How can a small protein grip a surface where greasy rings and aliphatic side chains lie alongside charges of both signs? That is the problem posed by this site on muconolactone Delta-isomerase from Actinomycetes. Covering nonpolar atoms is generally favorable, but a charged group that loses its water needs a partner in return.

The target sequence: MEFLVRTENRLPADTPGQTRDQLRKAERERAMELRADGVLKRLWRVPGRNATIGLYEAEDPAALHDALTSLPMWPWMDVTVEPLATHPQER

The starting design, an 88-residue minibinder: SRRSAVLLGAAYGGHYIMKPLRKVGVVRRFSFNFREVRRDREAAEELFSRLRGFLREGERKLSPEEYREAVSAYEEFEENIRELLALQ

The two are predicted to dock like this:
Amino acid sequence: MEFLVRTENRLPADTPGQTRDQLRKAERERAMELRADGVLKRLWRVPGRNATIGLYEAEDPAALHDALTSLPMWPWMDVTVEPLATHPQER
Amino acid sequence: SRRSAVLLGAAYGGHYIMKPLRKVGVVRRFSFNFREVRRDREAAEELFSRLRGFLREGERKLSPEEYREAVSAYEEFEENIRELLALQ
């Protein structure tokens, strides 16, 4: 199943820069693992917001939840999920 | 704040426990809810028990250096979670 996932990052603006950079590095490493596993297919930045849209592929919603909660930034993420199905015009 | 710093440390530490365990196949589909474990001692203790079990299994597959680093990350993680529980 494919899912369109929007995440907004709520990390406090006063987070020390070194700590923020360490978390970003850890987030990138985990995202690369998810890409290698075929779970994270594509990412976009949302202009004008501290937000990301991701195209995920997971067996079921529970597997998607496991992937999202494995991201180091999870404690500060506000997440919306849109399950996707093949549009008739794409067949 | 102290609470925010401890939470940041826990999230960072959690990643560095799981990364090597995933690499060697000890862990595949495993997650935990930071919002739950930082407020629920029983959930936290269950999580600690599971992580220690994964590390015991990982000792056989990780290099000594990787194992020491994973154990160090775990010890820091446990300390940070227990501090979050105490701050409630």

Every structure here is predicted, and every verdict on binding comes from scoring those modelled interfaces, with nothing measured. Each mutant is made from, and compared with, the best design so far, called the incumbent.

Q: What does K19L do in the binder's first helix?

A: It is predicted to be severely damaging. Binder Lys19 forms a salt bridge with target Glu29, which leucine cannot do, and the mutant cannot be placed reliably on the target. The charge pair probably helps anchor the helix.

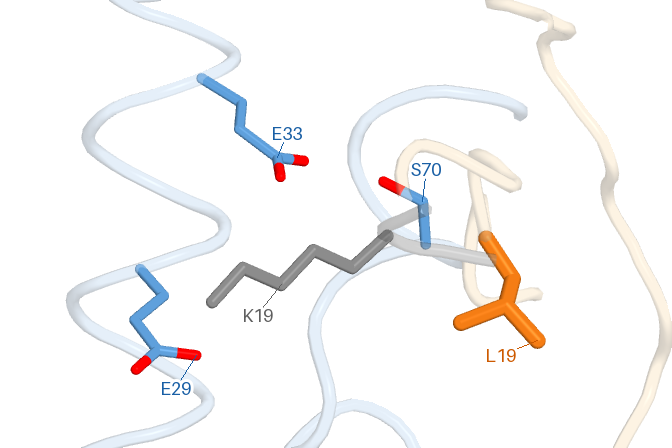
K19L laid onto the earlier design's pose, with the old side chain gray, the new one orange, and target Glu29, Glu33 and Ser70 blue. Only one of the repeated predictions is pictured each time, with dashes for its possible hydrogen bonds; the description keeps to bonds found in a majority of the models.

Q: How does R22E, a charge reversal one turn along, fare?

A: It is far inferior by the score. Binder Arg22 rests against target Arg30 despite their like charges, so glutamate looks attractive on paper, yet it leaves the binding mode uncertain. A single neighboring charge is a poor guide here.

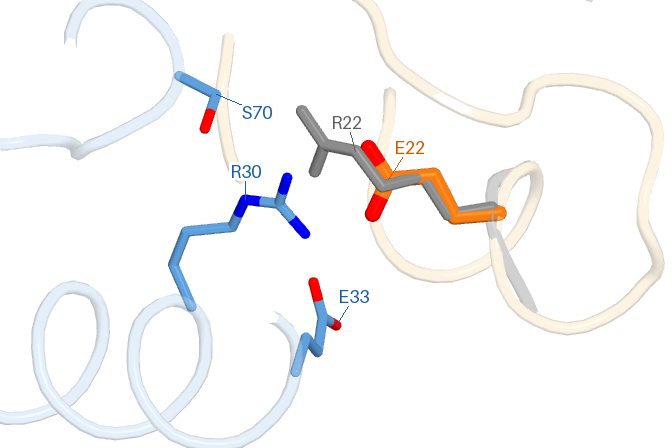
R22E superimposed on the earlier design's pose, near target Arg30, Glu33 and Ser70.

Q: What about L8N, earlier in that helix?

A: The change is predicted to be neutral and is not kept. Binder Leu8 touches target Thr15, Thr19 and Trp76, while asparagine trades Thr15 for Leu23. Its similar size may let it fill much the same space.

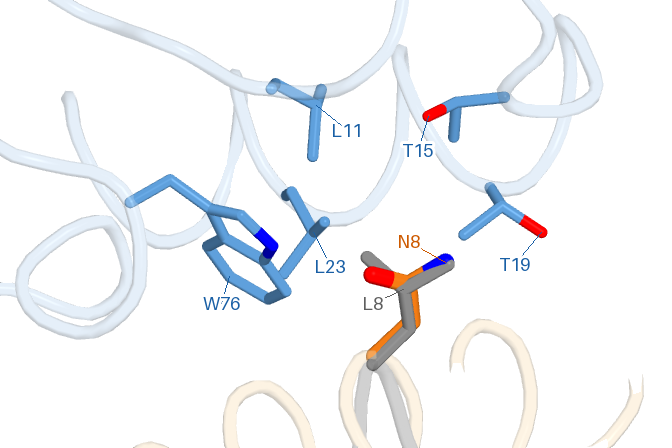
L8N among target Thr15, Thr19, Leu23 and Trp76.

Q: What follows from A11Y, also in the first helix?

A: It is predicted to diminish binding. Binder Ala11 sits against target Trp76, and with tyrosine no dependable arrangement emerges. There is probably room for a methyl group but not for a ring.

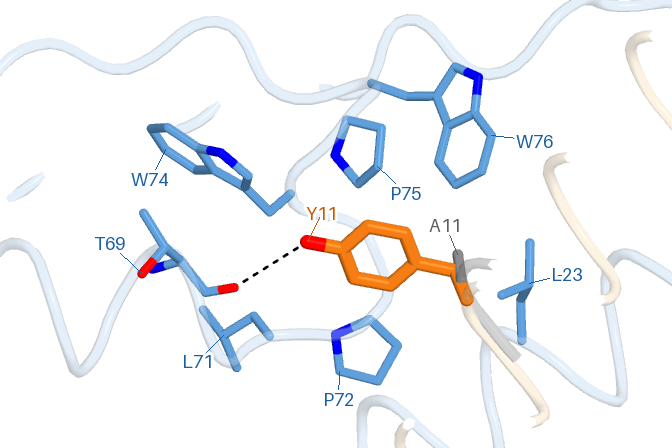
A11Y beside target Pro72, Trp74, Pro75 and Trp76.

Q: How does F34W in the second helix compare?

A: It is predicted to boost binding greatly, and this mutant becomes the incumbent. Binder Phe34 contacts target Pro75, whereas tryptophan reaches Trp74 as well. The broader ring plausibly covers more nonpolar surface, outweighing the loss of binder Tyr16's contact with target Ala26 and binder Arg29's salt bridge to target Glu59.

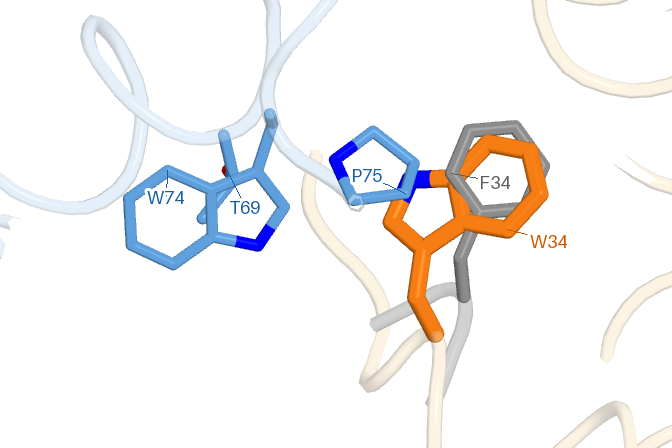
F34W with target Thr69, Trp74 and Pro75.

Q: With Trp34 in place, what does R29V do in the binder's loop?

A: The prediction is strongly deleterious. Binder Arg29 lies against target Ala63 and pairs with Asp66. Valine still touches Asp66 but offers no countercharge, which likely suits this acidic patch poorly.

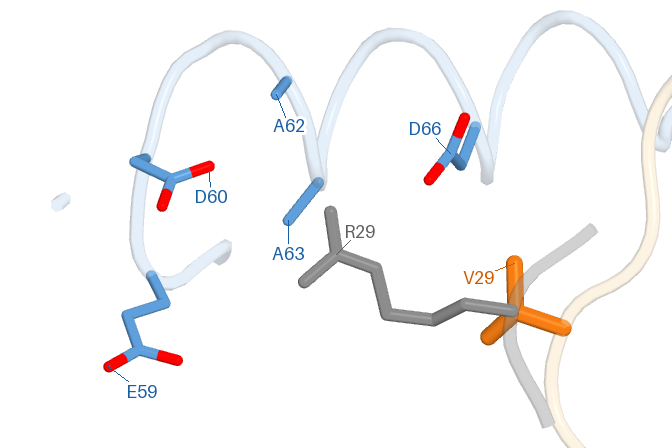
R29V facing target Glu59, Asp60, Ala63 and Asp66.

Q: And H15M, in the middle of the first helix?

A: By the score, this mutant is far inferior. Binder His15 nestles among target Ala26, Arg30 and Pro72 and hydrogen-bonds to Glu29. Flexible methionine supplies neither the ring nor the hydrogen bond, which may be why its complex is not modelled with confidence.

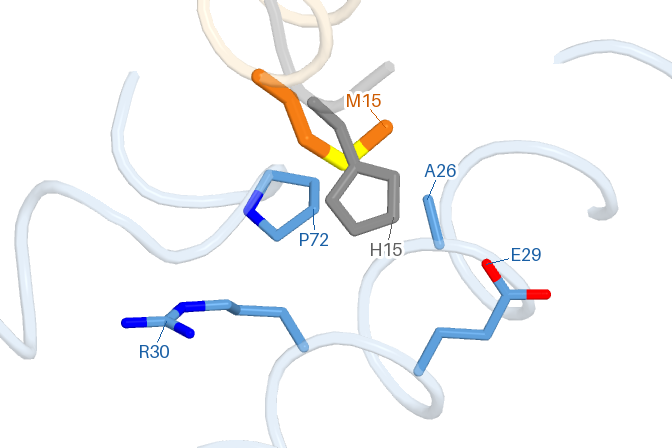
H15M amid target Ala26, Glu29, Arg30 and Pro72.

Q: What is the effect of F30E in the loop?

A: It is predicted to be damaging. Binder Phe30 only grazes target Asp66 and Thr69, and glutamate makes no lasting contact, so the direct interactions explain little. The cost may be indirect, since binder Trp34 loses target Trp74 and binder Leu8 loses target Thr15.

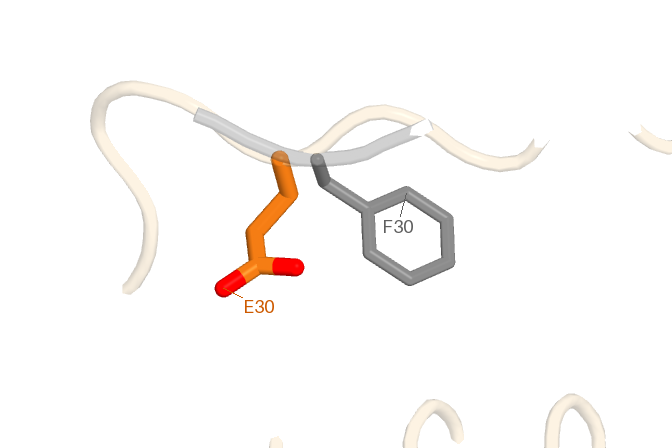
F30E, with no target residue near enough to draw.

Q: How does an aromatic side chain do, in R22F?

A: Predicted binding diminishes sharply. In the present incumbent, binder Arg22 both leans on target Arg30 and forms a salt bridge with Glu33. Phenylalanine cannot pair with that acid, and the mutant finds no convincing placement.

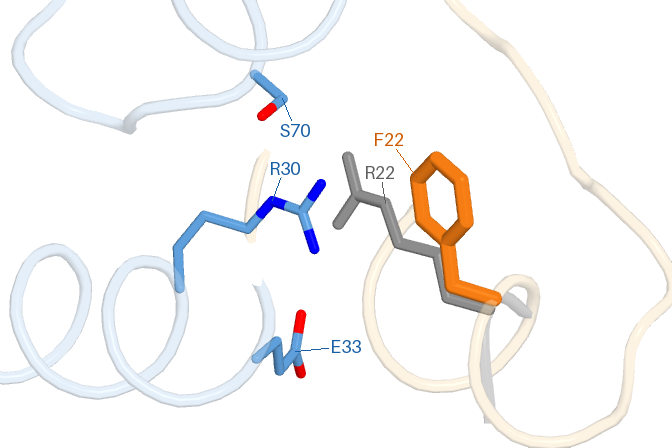
R22F overlaid on the earlier design's pose, by target Arg30, Glu33 and Ser70.

Q: What comes of exchanging isomers, in L8I?

A: The change is predicted to be beneficial and is carried forward. Isoleucine keeps the incumbent's contacts with target Thr19, Leu23 and Trp76, and meets Leu11 in place of Thr15. Branching closer to the backbone seems to fit this hydrophobic cluster better.

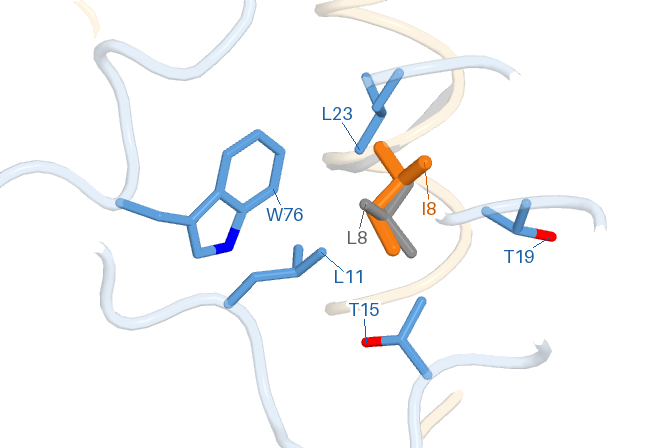
L8I surrounded by target Leu11, Thr15, Thr19, Leu23 and Trp76.

Q: What about Y12I, a turn further along?

A: This mutant is superior by the score and takes over as incumbent. Binder Tyr12 lies against target Gln22, and isoleucine retains that contact while adding Leu23. The aliphatic side chain probably extends the nonpolar patch around binder Ile8.

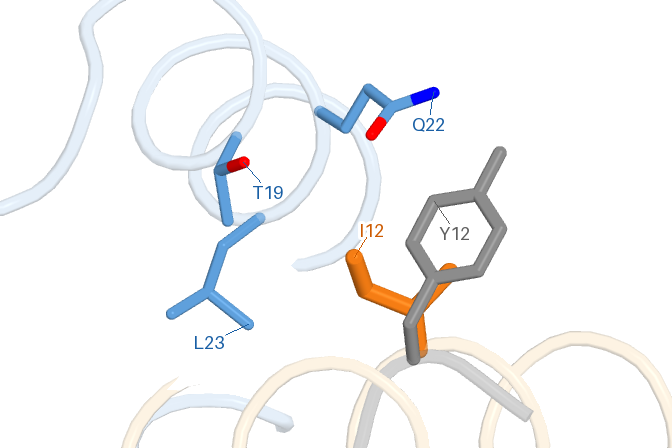
Y12I next to target Thr19, Gln22 and Leu23.

Q: How does R22Q, polar but uncharged, perform?

A: It is predicted to be highly deleterious. Glutamine hydrogen-bonds to target Arg30 but gives up the salt bridge to Glu33. Since glutamate and phenylalanine also fare badly, binder position 22 appears to need arginine's reach and positive charge.

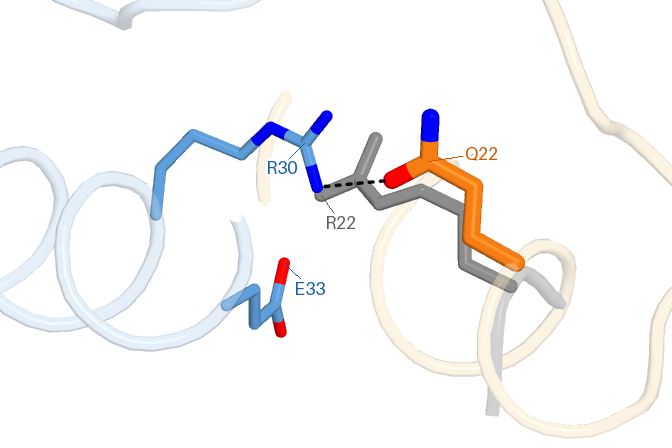
R22Q with target Arg30 and Glu33.

Q: What happens with H15R?

A: Binding is predicted to diminish. The new arginine forms salt bridges with target Glu29 and Glu33 but comes close to the like-charged Arg30. Meanwhile binder Lys19 and Arg22 lose their own bridges to those acids, so the newcomer seems merely to take its neighbors' partners.

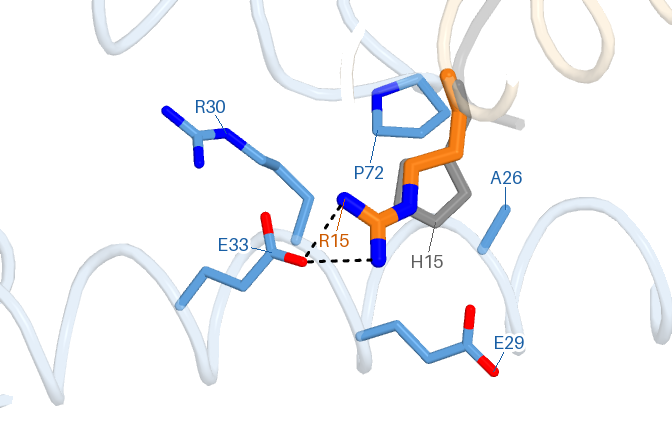
H15R near target Glu29, Arg30, Glu33 and Pro72.

Q: And H15Y at the same position?

A: The score rates it inferior. Tyrosine keeps histidine's packing partners and adds target Glu33, but its hydrogen bond goes to Glu33 instead of Glu29. The longer side chain may carry its donor past the more useful acceptor.

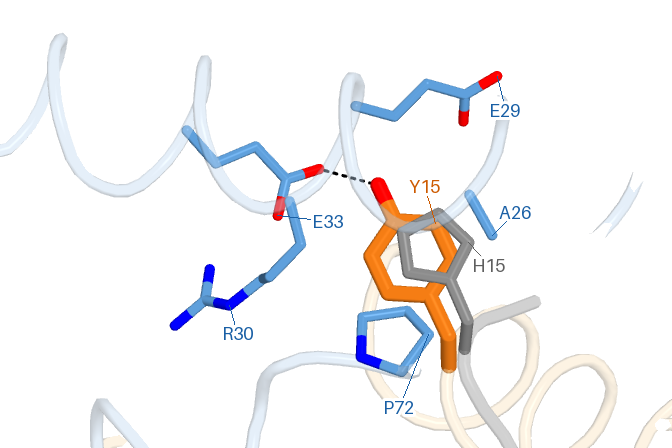
H15Y alongside target Ala26, Glu29, Arg30, Glu33 and Pro72.

Q: Where does I12L stand?

A: It is predicted to be tolerated, with no real gain, so binder Ile12 stays. Leucine touches the same target residues, Gln22 and Leu23, suggesting that aliphatic character matters more here than branching.

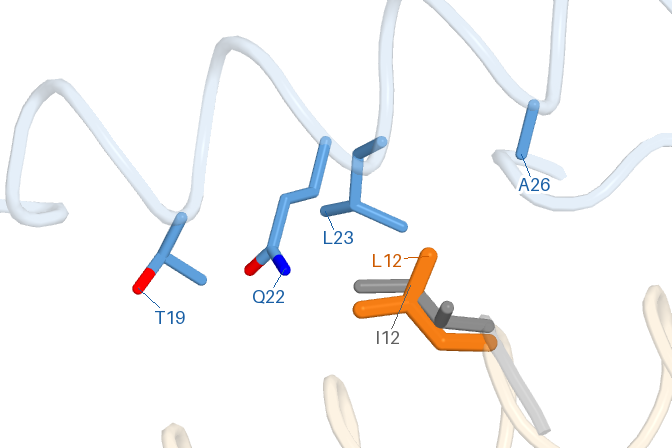
I12L beside target Thr19, Gln22, Leu23 and Ala26.

Q: What does H15F do?

A: It is predicted to be deleterious. Like histidine, phenylalanine contacts target Ala26, Glu29, Arg30 and Pro72, but it cannot hydrogen-bond to Glu29. Together, the changes at binder position 15 point to a compact ring with a well-placed donor.

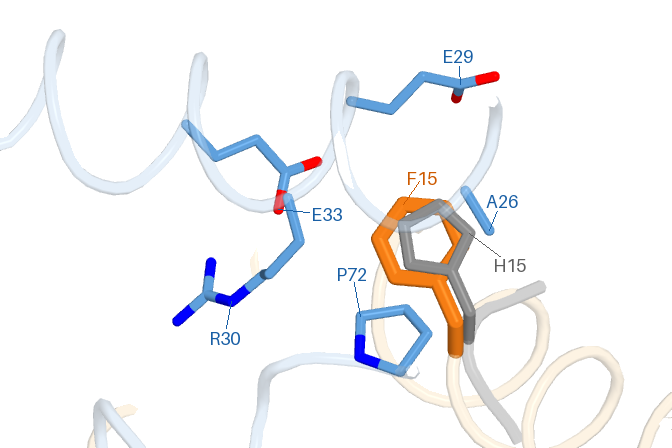
H15F among target Ala26, Glu29, Arg30 and Pro72.

Q: How does I8Y turn out?

A: It is inferior by the score, and the incumbent stands. Tyrosine gains a hydrogen bond to target Thr15 and keeps Thr19 and Trp76, but loses Leu11 and Leu23. Because polar asparagine is tolerated in place of leucine here, bulk and shape are likelier causes than polarity.

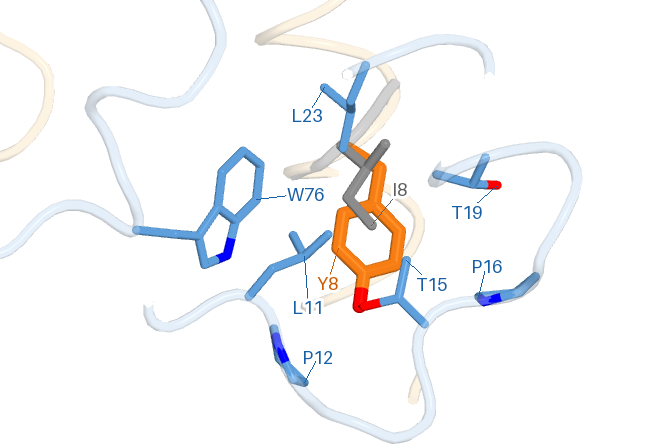
I8Y with target Leu11, Thr15, Thr19, Leu23 and Trp76.

The best design overall is L8I+Y12I+F34W, which is far superior to the start by the score and has a confidently predicted interface.

Its sequence: SRRSAVLIGAAIGGHYIMKPLRKVGVVRRFSFNWREVRRDREAAEELFSRLRGFLREGERKLSPEEYREAVSAYEEFEENIRELLALQ

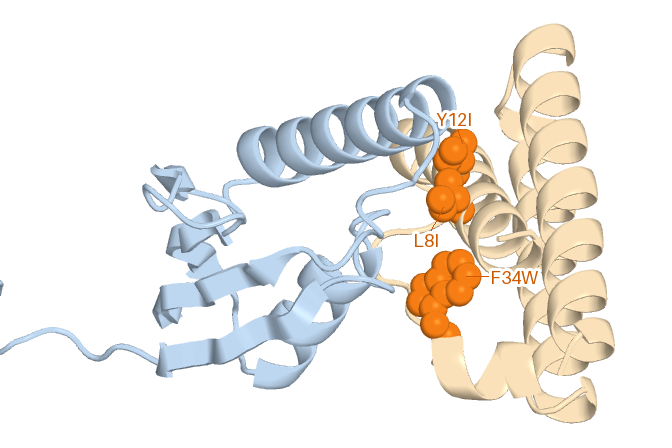
The whole final complex, with the target pale blue, the binder pale orange and the side chains of L8I+Y12I+F34W as orange spheres.

The predictions favor a binder that combines fitted nonpolar side chains with partners for the target's acids. On the nonpolar side, they prefer isoleucine at binder position 8 against target Leu11, Leu23 and Trp76, a small alanine at 11, isoleucine or leucine at 12, and tryptophan at 34 across target Trp74 and Pro75. On the polar side, they favor binder His15 and Lys19 for target Glu29, binder Arg22 for target Glu33, and binder Arg29 for target Asp66. They argue against tyrosine at binder positions 8, 11 and 12, glutamate at 30, replacing His15 even with another ring or a cation, and removing the positive charge at 19, 22 or 29.